# A nanobody against a plant GST domain

The nanobody covers a patch of helices and loops where charged side chains lie beside prolines, a leucine and a histidine. This surface belongs to a GST C-terminal domain-containing protein from flowering plants (Mesangiospermae).

Target: MQKYIAEKVNPDEQYVWARNHIRKGLEALEKLLHDYAGKYATGDEVYLADCFIAPQLYGAIKRFSLDMTPYPLLSRLNEAYNQLPAFVDSAPENQPDTPV

Starting nanobody: QVQLVESGGGLVQAGGSLKVSCAASGRTSSRYTMAWFRQAPGKEREFVSGILRNGYPFYADSVKGRFTISRDNTKNTVSLQMDSLKPEDTAVYYCAAMYNYKGPEAYEENYDYWGQGTQVTVSS

Structure prediction before any mutation:
């Protein structure tokens, strides 16, 4: 089953499919921010929701190069997260090397 | 049902400042997400700035740090203070209102009510 799906999608098509899927997730997150946002996802303090959103923004921007122009609330939120040492220190590019 | 009327447009030199305002009538602007869009000659209308019902402001990347949106509940107005203006900011500026979320705020099709626009011209 999974092998059949992988064989039907070349690397460029997998990348496009992944970007489309992530874009749908960004729309859901933008809606969340529209209803509840302050400085952070649900107000002016970091809560559990921010911990789930930050990795999604990281993936969308850094791994899949998605255009964030449609999502001004997510753009603002990403800037806010980049100012938090705990979130910056947790980013994949800032993790210590793992033993091989 | 809200009616929107923009004002405060005009001619200003590059590097200058200008404030445009949007007067809401019928209902208070705080019941809506309010936004500014702009359209330069020969270009599509683009998102500039918005303010949520709870007063949280948000901006397009091209205007961050230069523009400030605010809401005055006493006058039932939403204003856009535009500093460090550039010739590329020349456009008709439109006020818009979204009652219920319909999709991303940068997409103009998600806004229910629109003003007639006010011209801002930035000379070099």
């Amino acid at each position: 089953m999974q092998k059949y799906i992988a064989e039907k999608v070349n690397p460029d098509e997998q990348y496009v499919w992944a970007r489309n899927h992530i874009r749908k997730g960004l729309e859901a997150l933008e809606k969340l921010l529209h209803d509840y946002a302050g400085k952070y996802a649900t107000g002016d303090e970091v809560y559990l929701a921010d911990c789930f959103i930050a990795p999604q923004l990281y993936g969308a921007i850094k791994r899949f190069s998605l255009d964030m122009t449609p999502y001004p609330l997510l753009s603002r939120l990403n800037e806010a997260y980049n100012q938090l040492p705990a979130f910056v220190d947790s980013a994949p590019e800032n993790q210590p090397d793992t033993p091989v | 049902q809200v009616q929107l009327v923009e004002s405060g447009g005009g001619l200003v030199q590059a590097g200058g400042s200008l404030k445009v305002s949007c007067a809401a009538s019928g209902r208070t602007s705080s019941r809506y997400t309010m936004a500014w869009f702009r359209q330069a000659p020969g270009k599509e209308r683009e998102f500039v700035s918005g303010i949520l019902r709870n007063g949280y402001p948000f901006y397009a990347d091209s205007v961050k740090g230069r523009f400030t949106i605010s809401r005055d509940n006493t006058k039932n107005t939403v204003s856009l203070q535009m500093d460090s203006l550039k010739p590329e900011d020349t456009a008709v500026y439109y006020c818009a209102a979204m009652y219920n979320y319909k999709g991303p705020e940068a997409y103009e099709e998600n806004y229910d009510y629109w003003g007639q626009g006010t011209q801002v011209t930035v000379s070099s």

Every structure and effect described here comes from computer prediction, with nothing measured. Numbering runs sequentially along each chain, without an antibody scheme. Each design modifies the parent, the best design so far. Substituted residues are the nanobody's, and the residues they contact are the target's.

## The CDR3 loop

What do E105Y and A106G do? Glu105 lies against Glu30, His34 and Leu73 and hydrogen-bonds to His34, while Ala106 rests on Pro70. Computed binding goes down sharply, and no reliable pose emerges. Glycine may loosen the loop, but either substitution could be responsible.

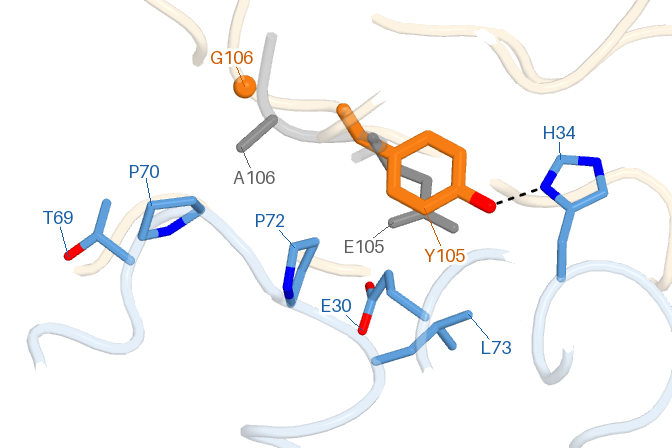
E105Y and A106G near target Glu30, His34 and Pro70, with old side chains gray, new ones orange and target residues blue. Dashes in these pictures mark polar contacts in a single prediction; the text goes by what most predictions agree on, which may be fewer bonds.

How about E105K and A106L, which reverse the charge beside Glu30 and enlarge the side chain on Pro70? Again computed binding goes far down, leaving the placement uncertain. Lysine could in principle pair with Glu30, but it may suit nearby Leu73 poorly, or the new leucine may crowd Pro70.

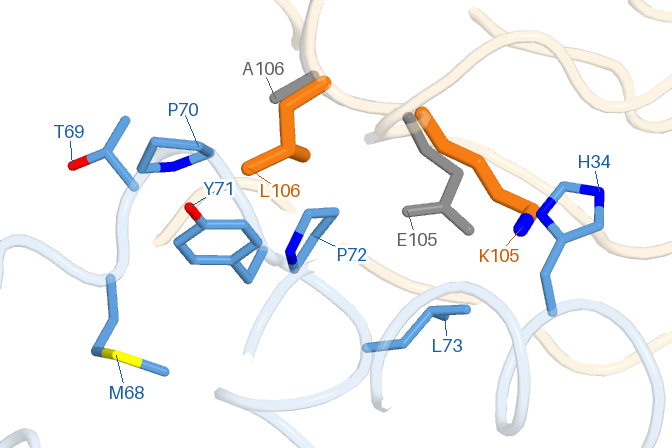
E105K and A106L overlaid on the parent's pose near target His34, Pro70 and Leu73.

Suppose E105F accompanies F58L in CDR2, where Phe58 touches Pro72 and Leu73. What follows? Computed binding goes up, and this design becomes the parent. Leu58 keeps both contacts. Phe105 lies against Glu30, His34, Pro72 and Leu73, and its backbone hydrogen-bonds to Glu30 and the Pro70 backbone. Nanobody Arg53 gains a bond to His34 as Thr33 loses one, and Tyr101 bonds to the Glu27 backbone. Replacing a repelled charge with a nonpolar ring plausibly helps, though neither substitution is tested alone.

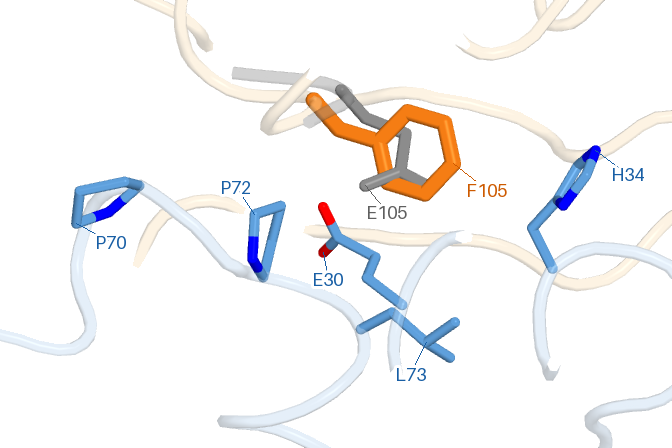
E105F among target Glu30, His34, Pro70, Pro72 and Leu73.

What happens with G103V, P104E and Y107D? Gly103 grazes Glu27 and Glu30, Pro104 sits against Glu27, Pro70 and Tyr71, and Tyr107 touches Pro70. Computed binding goes down steeply. No dependable pose remains, perhaps because the design adds acids near an acidic helix and replaces the glycine and proline that shape the loop.

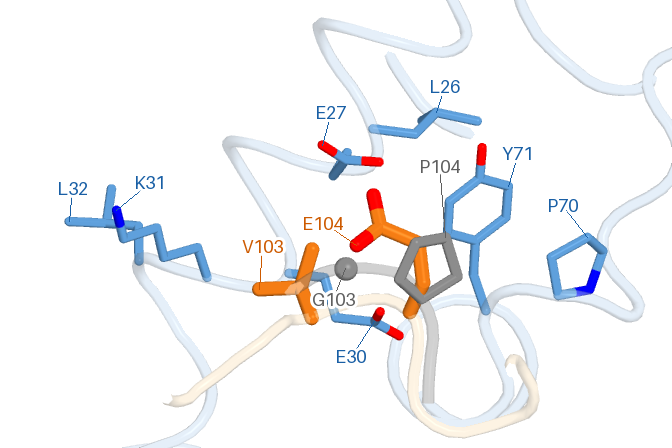
P104E and G103V overlaid on the parent's pose near target Glu27, Glu30 and Tyr71.

## CDR2 and its neighbors

Where do L52Y and P104A lead? In this parent Leu52 only brushes His34 and Leu73, while Pro104 meets Glu27, Pro70 and Tyr71. Computed binding goes far down, without a trustworthy pose. Tyrosine may be too bulky, or alanine may lack proline's rigidity.

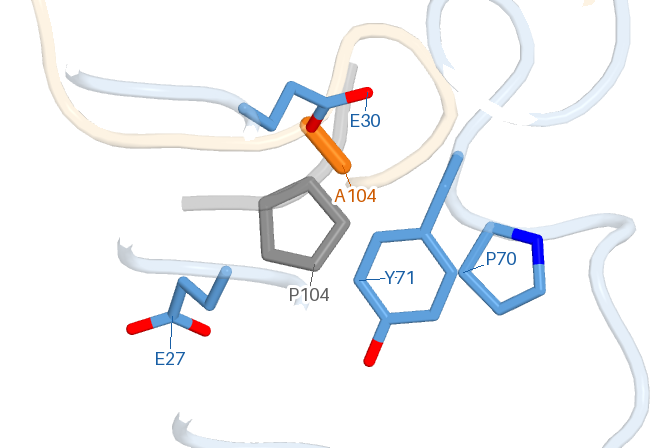
P104A overlaid on the parent's pose beside target Glu27, Pro70 and Tyr71.

What comes of R53L and Y56F? Arg53 hydrogen-bonds to His34 and forms a salt bridge with Asp35, and Tyr56 lies along Gly38, Lys39 and Arg76. The result is a large step down in computed binding. The pose is unresolved, but leucine can make neither of arginine's polar interactions, a likely cost.

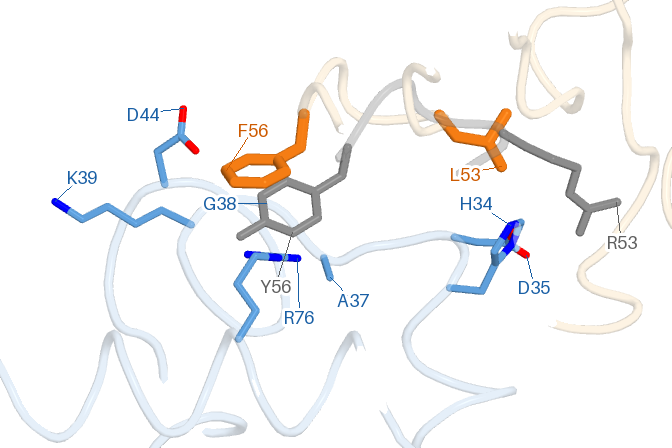
Y56F and R53L near target His34, Asp35, Gly38 and Arg76.

How do N54R, Y56I and Y59E fare? Asn54 bonds to the Ala37 backbone, Tyr56 covers Gly38, Lys39 and Arg76, and Tyr59 hardly reaches Pro72. Computed binding goes up, so all three pass into the new parent. Arg54 lies along Asp35 and Tyr36 and bonds to the backbones of Tyr36 and Ala37. Ile56 fits against Ala37, Gly38 and Arg76, while Glu59 stays marginal. Arginine's reach and multiple hydrogen-bond donors may suit this loop, but the credit cannot be divided.

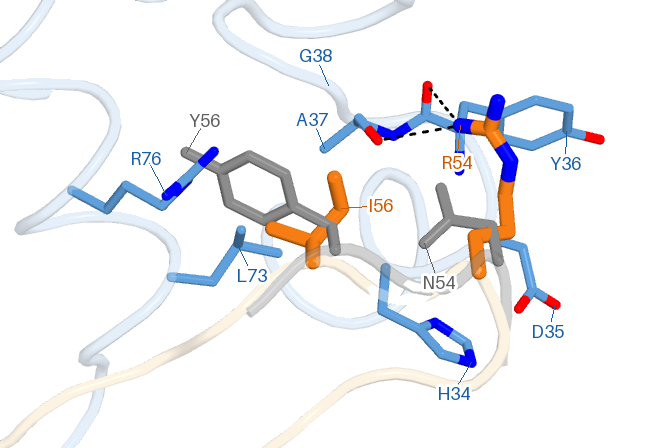
Y56I and N54R beside target Asp35, Tyr36, Ala37, Gly38 and Arg76.

## Across the two loops

What is the effect of L58S, Y101N and A106V? Leu58 touches Pro72 and Leu73. Tyr101 spans Glu27, Glu30 and Lys31, bonding to Glu30 and the Glu27 backbone. Ala106 rests on Pro70, with a bond between their backbones. Down goes computed binding, by a wide margin, and no convincing pose forms. Small polar residues at 58 and 101 probably cover less surface.

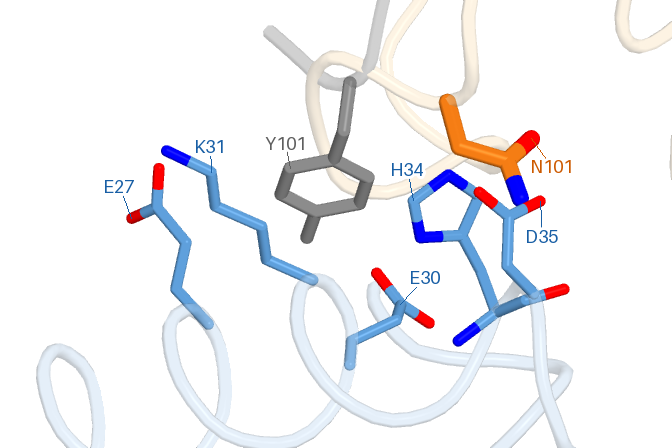
Y101N overlaid on the parent's pose near target Glu27, Glu30 and Lys31.

And L52F, P104S and F105Y? Leu52 now rests on His34 and Leu73, Pro104 on Glu27, Pro70 and Tyr71, and Phe105 on Glu30, His34, Pro72 and Leu73. Computed binding goes down heavily. With the placement in doubt, crowding around His34 and a slacker loop are only possible explanations.

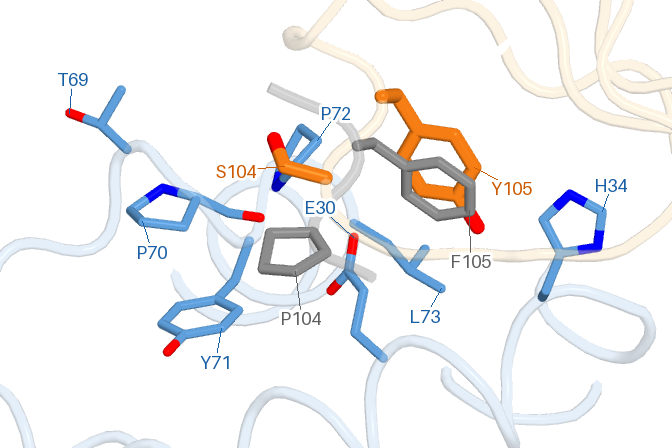
F105Y and P104S near target His34, Pro70, Tyr71 and Leu73.

What if Y101F and F105Y move a hydroxyl between rings? Tyr101 bonds to Glu27 and Glu30, and Phe105 sits between His34 and Pro72. Computed binding goes far down. Phe101 touches Glu30, Lys31 and His34 but makes no hydrogen bonds. Tyr105 keeps the same neighbors and adds a bond to His34, from which nanobody Leu52 withdraws. The hydroxyl seems more useful at 101, although the two effects are entangled.

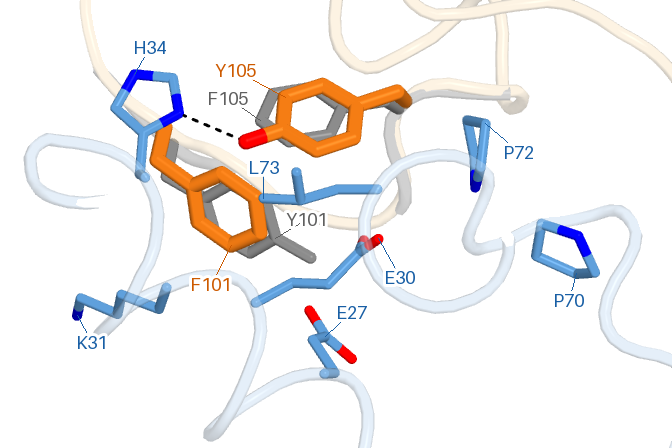
F105Y and Y101F among target Glu27, Glu30, Lys31 and His34.

What do R53Y and R54Y change, given that these arginines engage the stretch from His34 to Ala37? They send computed binding steeply down, with no credible pose. Neutral rings cannot form a salt bridge with Asp35, which may contribute.

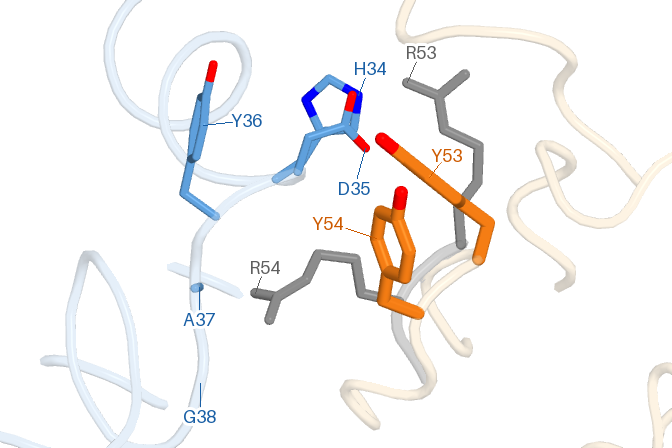
R54Y and R53Y overlaid on the parent's pose along target His34 to Gly38.

Next come R53K, I56Y and Y101H. Arg53 holds His34 and Asp35, Ile56 meets Ala37, Gly38 and Arg76, and Tyr101 bonds to Glu27 and Glu30. Which way does the design move? Computed binding goes down greatly. Lys53 scarcely reaches Asp35, Tyr56 touches Gly38 and bonds to Asp44, and His101 trades the glutamates for a bond to His34. Nanobody Thr33 also bonds to His34, but Leu52 loses its contacts. The new bonds apparently fail to compensate, and positive charge alone may not suffice at 53.

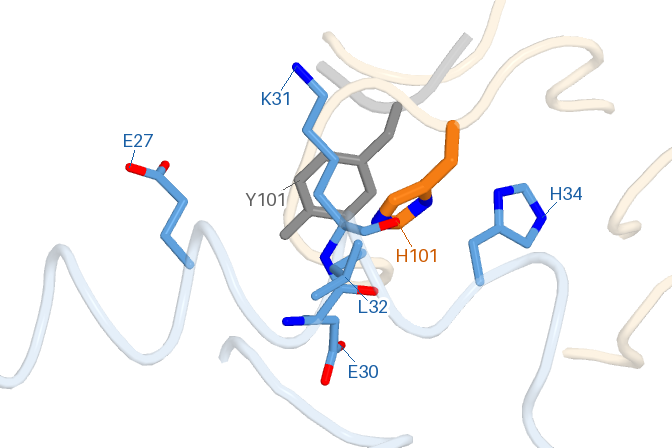
Y101H near target Glu27, Glu30, Lys31 and His34.

What about P104W, A106F and Y107W, at three positions that all touch Pro70? Computed binding goes down markedly, and the nanobody finds no settled position. So much aromatic bulk probably overfills the space.

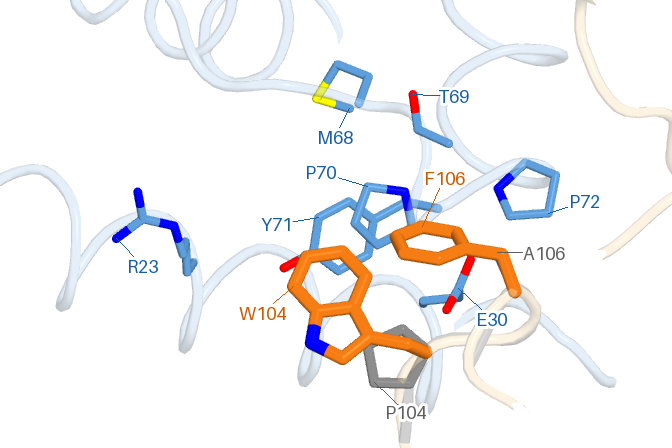
P104W and A106F overlaid on the parent's pose near target Pro70, Tyr71 and Pro72.

Tyr101 bonds to Glu27 and Glu30, which Gly103 only skims. How do Y101N and G103L affect this design? There is a large move down in computed binding, with no clear pose. Asparagine may be too short to reach, and leucine may distort the turn.

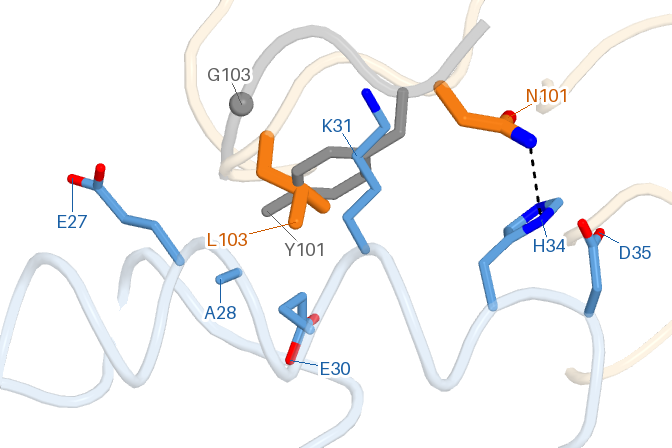
Y101N and G103L near target Glu27, Glu30 and Lys31.

What results from R53Y and P104V, where Arg53 pairs with Asp35 and Pro104 nestles against Glu27, Pro70 and Tyr71? Computed binding goes far down, and the pose is undetermined. Losing either the salt bridge or proline's constraint could account for it.

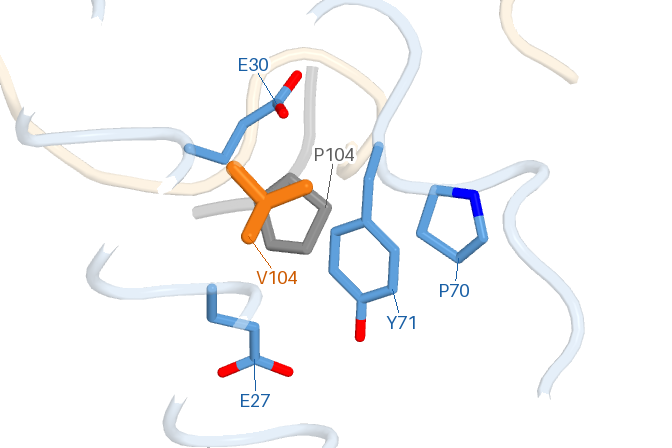
P104V overlaid on the parent's pose beside target Glu27, Pro70 and Tyr71.

How do Y101V and F105L compare with the rings they replace, which lie on Glu27, Glu30 and Lys31, and on Glu30, His34, Pro72 and Leu73, respectively? Computed binding goes down, though more moderately. Val101 touches Lys31 and His34 without hydrogen bonds. Leu105 keeps the backbone bond to Pro70 but loses Leu73. The smaller side chains seem to preserve the docking while filling the site less fully.

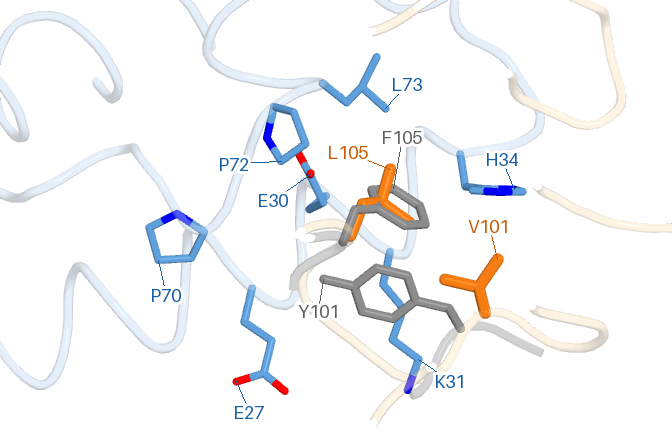
F105L and Y101V among target Glu30, Lys31, His34 and Pro72.

## What the target wants

The best design carries N54R, Y56I, F58L, Y59E and E105F. Its computed binding is far above the start's, and its predicted interface is moderately confident.

Final nanobody: QVQLVESGGGLVQAGGSLKVSCAASGRTSSRYTMAWFRQAPGKEREFVSGILRRGIPLEADSVKGRFTISRDNTKNTVSLQMDSLKPEDTAVYYCAAMYNYKGPFAYEENYDYWGQGTQVTVSS

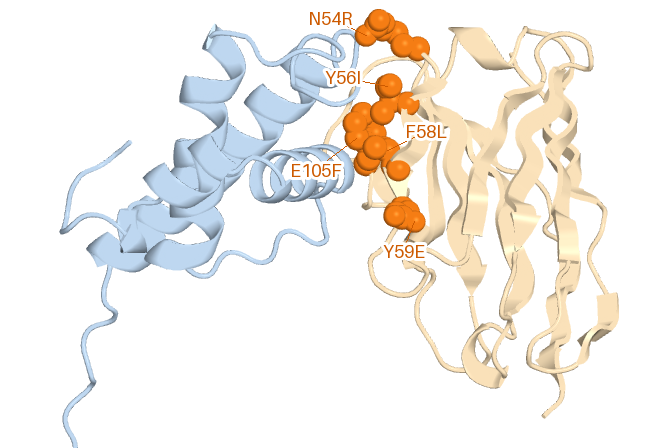
The final complex, with the target pale blue, the nanobody pale orange and side chains that differ from the start as orange spheres.

The predictions favor nonpolar nanobody side chains around the target's His34, Pro72 and Leu73: Phe105, Leu52 and Leu58. At the polar edges they favor Arg53 for the target's Asp35, Arg54 for its loop backbone and Tyr101 for its Glu27 and Glu30, with Ile56 against its Gly38 and Arg76. Near the target's Pro70, they favor keeping the nanobody's Gly103, Pro104, Ala106 and Tyr107.

They disfavor an acid at 105, aromatic bulk at 52 or 106, and replacing Arg53, Tyr101 or Pro104. Because every design combines substitutions, each single-position preference remains an inference.